Minibinder substitutions against a Nocardia acyl transferase

A loop tyrosine is the landmark of this site on an acyl transferase from Nocardia. Its loop also carries an aspartate, and the neighbouring strands offer leucine and valine side chains among more polar ones.

Target sequence: MTRTTAATTPGETDDGSGSIERPPSGPAALPAAPTSDLPVVSPSVPAAGDHPPAGTAFPGEGIGGDAAEQLQQSVDAGHQPWRLDEDAVARAFVSGRFGWSQPTITHDGPYLAVATGPNGQRVSLQLSQPARKNNGGVWVVESGLWL

Starting binder, 76 residues: SEQLEEFIKQQISYFYKEGKSSEEVANIVKNRTKEKVKRMSKKEKREFKRILRKNFSKYEAPKVAEELIAELGLNN

The two are predicted to dock like this:
Amino acid sequence: MTRTTAATTPGETDDGSGSIERPPSGPAALPAAPTSDLPVVSPSVPAAGDHPPAGTAFPGEGIGGDAAEQLQQSVDAGHQPWRLDEDAVARAFVSGRFGWSQPTITHDGPYLAVATGPNGQRVSLQLSQPARKNNGGVWVVESGLWL
Amino acid sequence: SEQLEEFIKQQISYFYKEGKSSEEVANIVKNRTKEKVKRMSKKEKREFKRILRKNFSKYEAPKVAEELIAELGLNN
């Protein structure tokens, strides 16, 4: 693969930092790569300034059943350690779905997070552990709702 | 199921604290759960009805819970 890690595009971390999906992008660069692996949800998720009305639900990561067990095994083996951190999962989700570069995450209990984007956009995220619960269980975004 | 119950409780509490009416809260719960309800077993639907009744009664809105239950088809 290319060794252009010194280029102006810090892009995705190409060293397996997020082995299955797009890596979490805390310090988000512009999405230089196409979104080729995203399932067809609709022509596009709305841009940051033009989003669905408050109360509009949207799907989460769609990680359940066998996929959740496989993710758990991968994380147990040391991949994607951010999956053990609820806030990291929430940040990665909204950064990937909406392009928010520095989302703020607040909680009202462990299963409901509110993410706030750079222009004051807000979503409510349902978080869950679809495989192992509690210690060592991976977190996923199960669903979202525009606020 | 235990995670779902806690999430529903947290969601209802959150939106009531935001000043939403009981009907607004119920619509939010409906929109967020209607796809998941399609995949629930009979046992899961019965438990979900219990959760909805409990949490809306806490806010003195038992009629809203029954309307939501009917709208979600949880009695089928």

All structures and outcomes here are model predictions, untested by experiment. Each round makes one substitution in the incumbent, the best binder so far.

1. N75D changes a binder loop asparagine that has no lasting contact with the target. If this substitution is made, predicted binding is likely to be comparable. Asp75 makes no lasting contact either, which probably explains why the added charge matters so little. The starting design remains the incumbent.

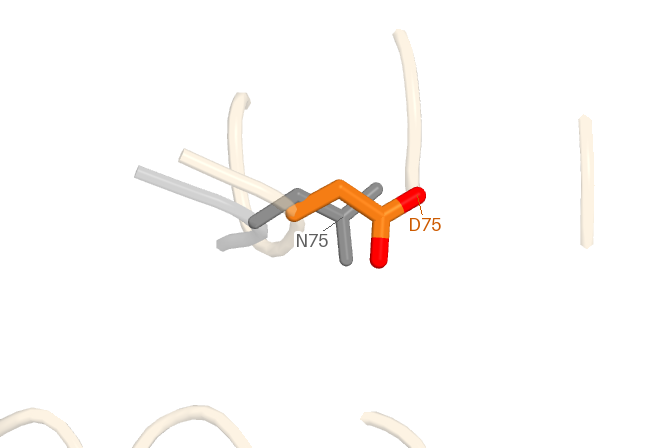
N75D, with the old side chain gray and the new one orange; target residues, blue in these close-ups, are too distant to appear here. These views use one predicted model apiece and draw its polar contacts as dashes; a bond that most other predictions lack is treated as absent in the text.

2. F15G removes a ring on the binder's first helix that rests against target Leu145 and Leu147. What this does to predicted binding, relative to the incumbent, is reduce it sharply. Gly15 holds no stable contact and the pose shifts, parting binder Tyr14 from target Asp108 and binder Lys36 from target Glu142. Lost hydrophobic packing is the likely cause, perhaps compounded by glycine's tendency to loosen helices. Phe15 stays.

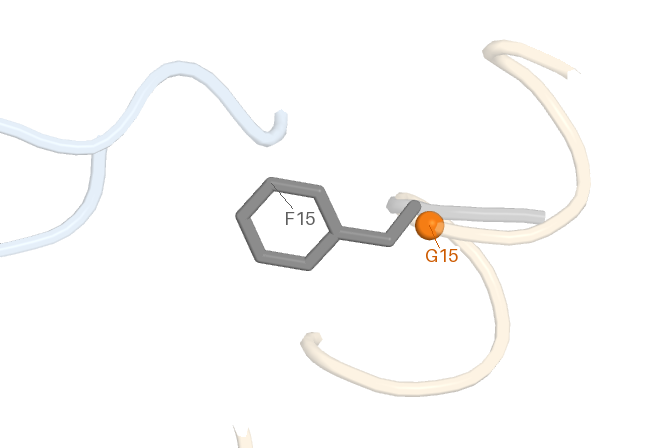
F15G, with the old binder laid onto the new pose and no target residue near enough to draw.

3. F15W puts a larger ring in place of the same phenylalanine, beside target Leu145 and Leu147. The computed verdict is detrimental. Trp15 keeps Leu147 but trades Leu145 for target Val114. Binder Tyr14 loses its hydrogen bond to target Arg122, bonding to Thr106 and touching His107 instead, while binder Ser13 bonds to target Asp108. Taken with the glycine result, this suggests that phenylalanine's size suits the patch, and it is retained.

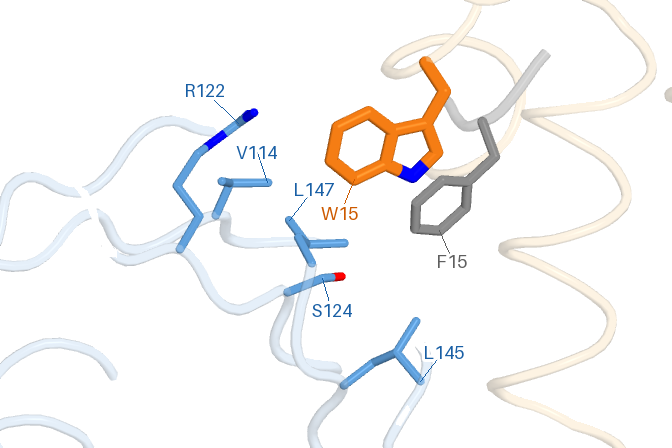
F15W with target Val114, Arg122, Ser124, Leu145 and Leu147.

4. E18L replaces a first-helix glutamate that only grazes target Arg122. When it is applied, modelled binding weakens greatly. Leu18 finds no regular partner. So slight a contact hardly explains the drop, though a negative charge near the arginine may help even without close approach. The binder keeps Glu18.

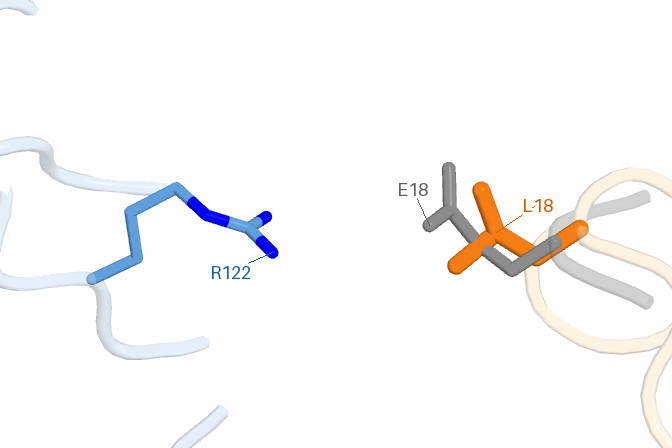
E18L with target Arg122.

5. K36V replaces a lysine on the binder's second helix that forms a salt bridge with target Glu142. If this change is made, binding is expected to be far poorer. Val36 has no persistent target contact. The missing charge and reach may both count, as may the poor fit of a beta-branched residue in a helix. Lys36 stays.

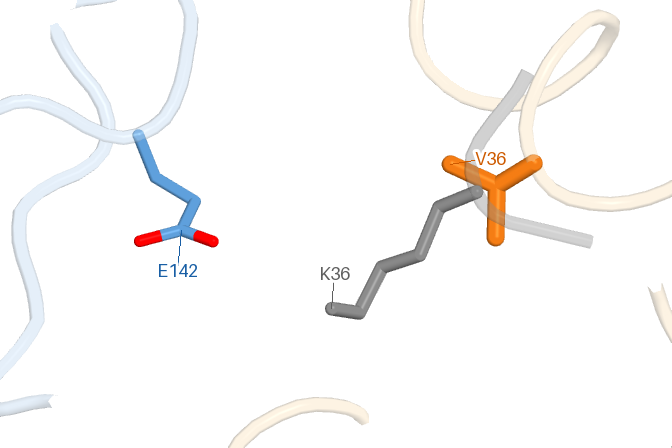
K36V with target Glu142.

6. Q10M alters a first-helix glutamine that lies against target Gly109 and Tyr111 and hydrogen bonds to the backbone of Tyr111 and Leu112. Its predicted effect is to reduce binding severely. Met10 touches Gly109 and Leu112 but makes neither bond. Methionine has similar length and no amide, so those backbone bonds are probably what the position needs. Gln10 is kept.

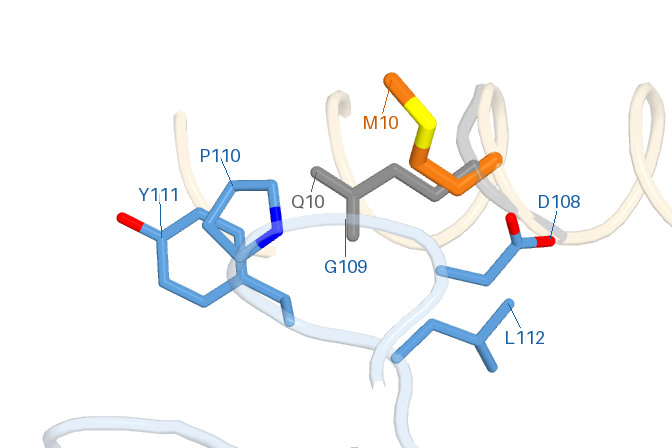
Q10M with the target stretch from Asp108 to Leu112.

7. K17F exchanges a first-helix lysine, salt-bridged to target Asp108, for an aromatic residue. The computed verdict is strongly detrimental. The variant cannot be placed reliably on the target, so its contacts are unknown. A plausible reason is that a nonpolar ring cannot replace the charge pairing with the aspartate. The incumbent stands.

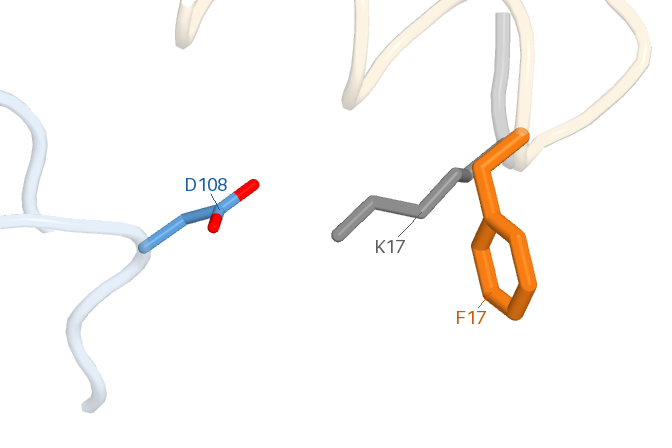
K17F laid onto the earlier design's pose, with target Asp108.

8. E5L changes a first-helix glutamate with no sustained target contact. When it is applied, binding is predicted to strengthen. Leu5 does not engage the target either, but contacts move elsewhere. Binder Ser13 and the backbone of binder Tyr14 gain hydrogen bonds to target Asp108, and Tyr14 bonds to target Thr106 in place of Arg122. The salt bridge from binder Lys36 to target Glu142 disappears, so its loss alone may not explain round 5. The benefit looks indirect, possibly arising from leucine's preference for helices. E5L is carried forward.

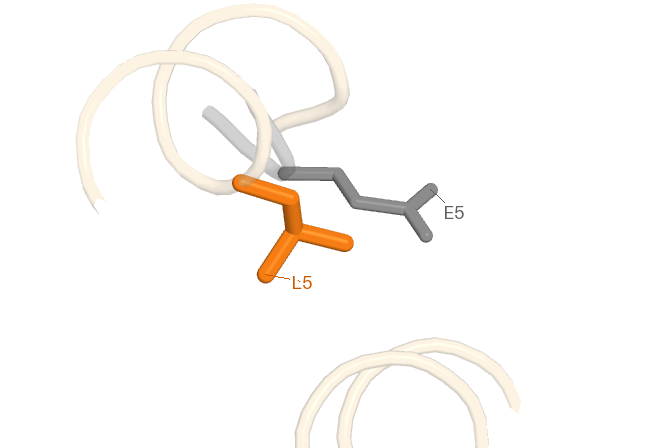
E5L, with no target residue close enough to show.

9. F7Y adds a hydroxyl to a first-helix ring nestled against target Tyr111, Leu112 and Gln126. If it is made, predicted binding is poorer. Tyr7 keeps those neighbours, reaches target Leu125 and hydrogen bonds to target Ser124. However, binder Arg32 loses its bonds to Ser124, and binder Lys36 loses one it now makes to Gln126. The hydroxyl may disturb the surrounding polar contacts more than its own bond repays. Phe7 stays.

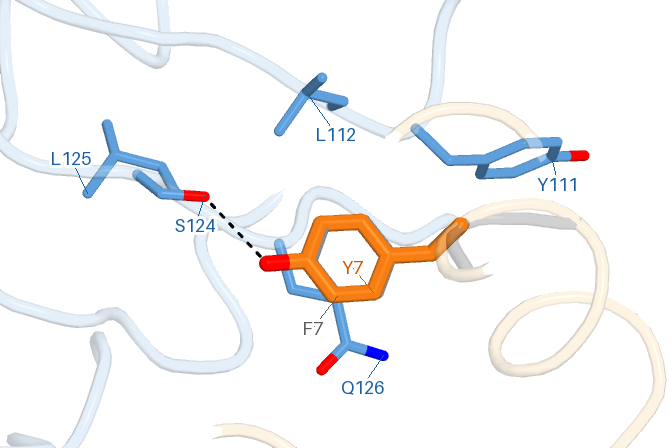
F7Y with target Tyr111, Leu112, Ser124, Leu125 and Gln126.

10. L4T replaces a first-helix leucine that just brushes target Gln126. What this does to predicted binding is essentially nothing. Thr4 hydrogen bonds to Gln126, and binder Arg32 gains a bond to the backbone of target Ser143. Such bonds may merely replace ones otherwise made with water. The substitution is not adopted.

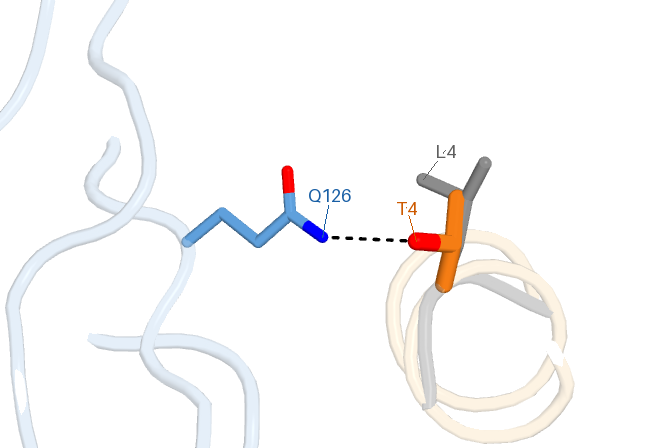
L4T with target Gln126.

11. Q3N shortens a first-helix glutamine that contacts target Tyr111 and Ser128 and hydrogen bonds to the backbone of Gln129. The computed verdict is inconsequential. Asn3 gives up Ser128 and Gln129 but stays against Tyr111 and bonds to it, apparently an even trade. Gln3 remains.

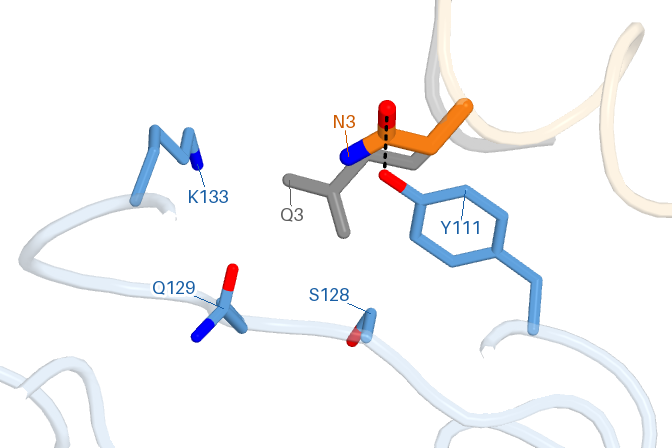
Q3N with target Tyr111, Ser128, Gln129 and Lys133.

12. E18Y returns to binder Glu18, which in the present incumbent forms a salt bridge with target Arg122. When it is applied, binding is expected to weaken drastically. No trustworthy bound arrangement emerges from which to read contacts. Leucine and tyrosine differ in shape yet both fare badly, pointing to the lost negative charge as the shared cause. Glu18 is retained.

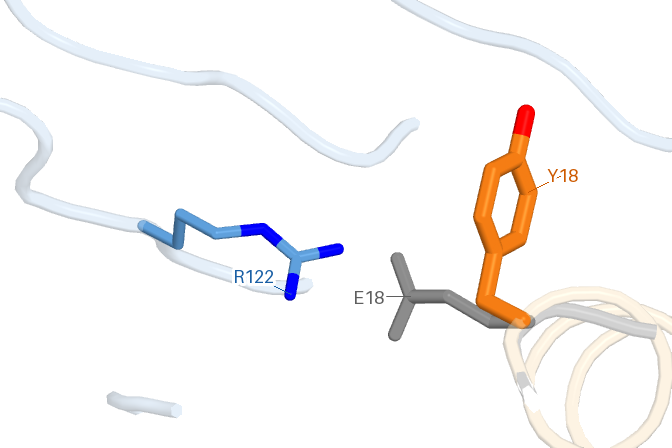
E18Y laid onto the earlier design's pose, with target Arg122.

13. N31D puts a charge on a second-helix residue that sits against target Gly55 and Leu145. If it is made, modelled binding is comparable. Asp31 has the same neighbours, suggesting that shape matters more here than the choice between amide and acid. The incumbent keeps Asn31.

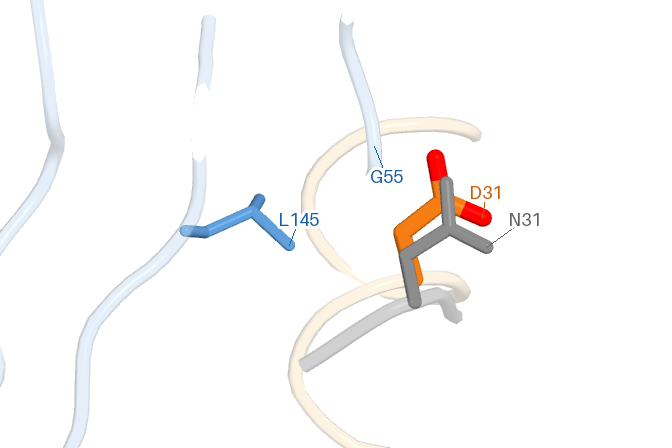
N31D with target Gly55 and Leu145.

14. Q10P replaces the glutamine that now lies along target Asp108, Gly109 and Tyr111, still bonded to the backbone of Tyr111 and Leu112. Relative to the incumbent, it reduces predicted binding steeply. The variant's placement is too uncertain to assign contacts. Like methionine, proline lacks the side-chain amide for those bonds, and it probably distorts the helix too. Gln10 stays.

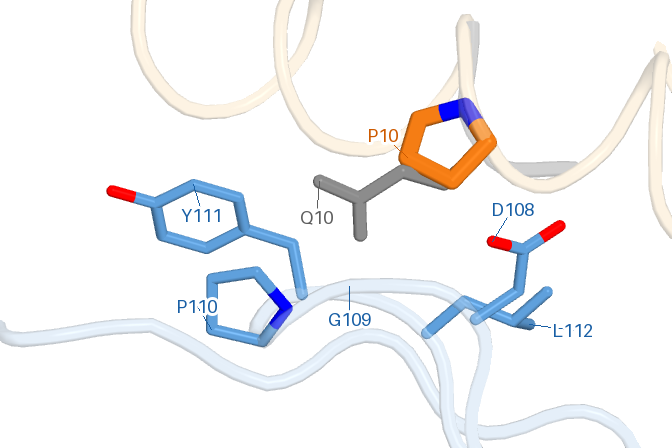
Q10P laid onto the earlier design's pose, with target Asp108 through Leu112.

15. L4F puts an aromatic ring where binder Leu4 lightly meets target Gln126. The computed verdict is beneficial. Phe4 also only skims Gln126, while binder Arg32 loses contact with target Leu145 and binder Lys36 loses its bond to Gln126. These contacts do not explain the gain. L4F joins E5L in the incumbent.

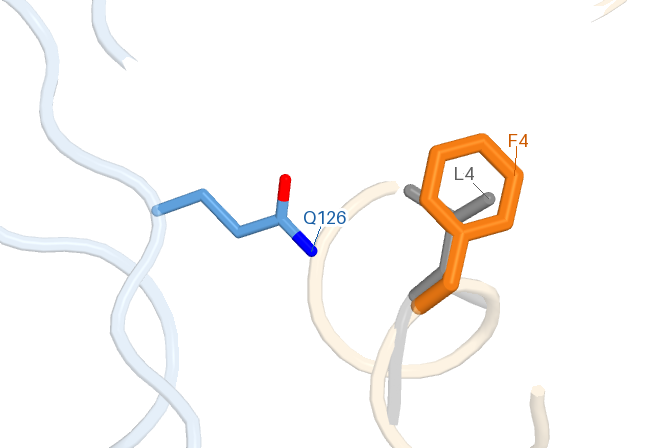
L4F with target Gln126.

16. R32T replaces a second-helix arginine that touches target Gly144 and hydrogen bonds to Ser143 and to both the side chain and backbone of Ser124. When it is applied, predicted binding strengthens. Thr32 makes only glancing contact with target Leu145, but binder Phe15 now settles against Ser124, and binder Ile28 and Asn31 against Leu145. Removing the long, charged side chain may let these neighbours sit closer, outweighing the lost bonds. R32T is carried forward.

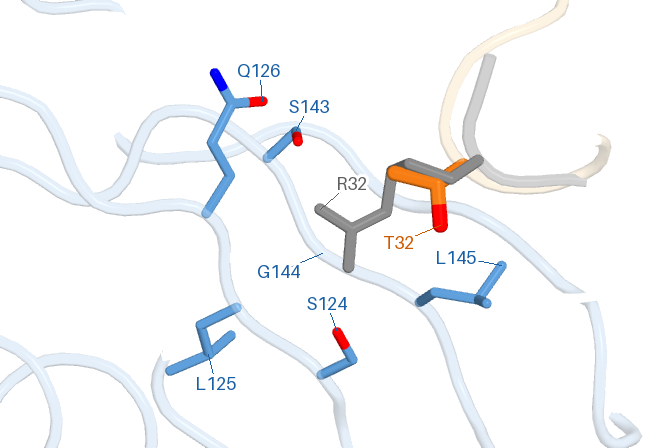
R32T with target Ser124 through Gln126 and Ser143 through Leu145.

17. S13K lengthens a first-helix residue that hydrogen bonds to target Asp108. If it is made, binding is expected to be comparable. Lys13 leans on Asp108 and forms a salt bridge with it. Binder Lys17 already pairs with that aspartate, so another positive charge may add little. Ser13 stays.

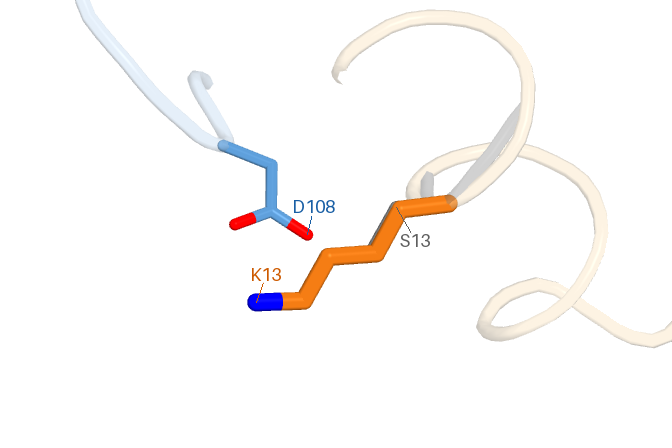
S13K with target Asp108.

The best design overall carries L4F, E5L and R32T. It is predicted to bind far better than the starting design, and its interface is modelled with confidence.

Final binder: SEQFLEFIKQQISYFYKEGKSSEEVANIVKNTTKEKVKRMSKKEKREFKRILRKNFSKYEAPKVAEELIAELGLNN

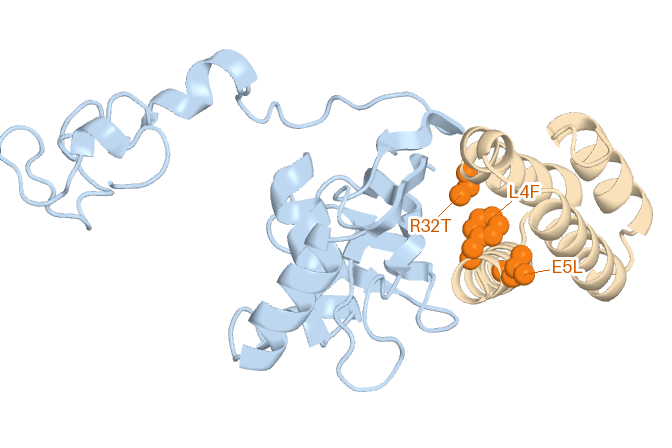
The whole final complex, with the target pale blue, the binder pale orange and the side chains changed by L4F, E5L and R32T as orange spheres.

The predictions favor a binder whose first helix carries most of the interface. Binder position 10 calls for a glutamine to bond with the backbone of target Tyr111 and Leu112. Phenylalanine suits position 7, against target Tyr111, Leu112 and Gln126, and position 15, against target Ser124 and Leu147. Charges should be complementary, with binder Lys17 facing target Asp108 and binder Glu18 facing target Arg122. Binder Tyr14 spans the target surface from Thr106 to Val114, although no substitution tests its importance.

On the binder's second helix, the predictions prefer threonine to arginine at 32, with Ile28 and Asn31 against target Leu145, and lysine to valine at 36. Binder Phe4 and Leu5 help despite little or no direct contact, while positions 3, 13, 31 and 75 tolerate the polar alternatives tried. The changes to avoid are removing the amide at 10, putting hydrophobic or aromatic residues in place of the charges at 17 and 18, stripping or enlarging the ring at 15, and adding a hydroxyl at 7. An extra hydrogen bond or salt bridge is not enough by itself to improve predicted binding.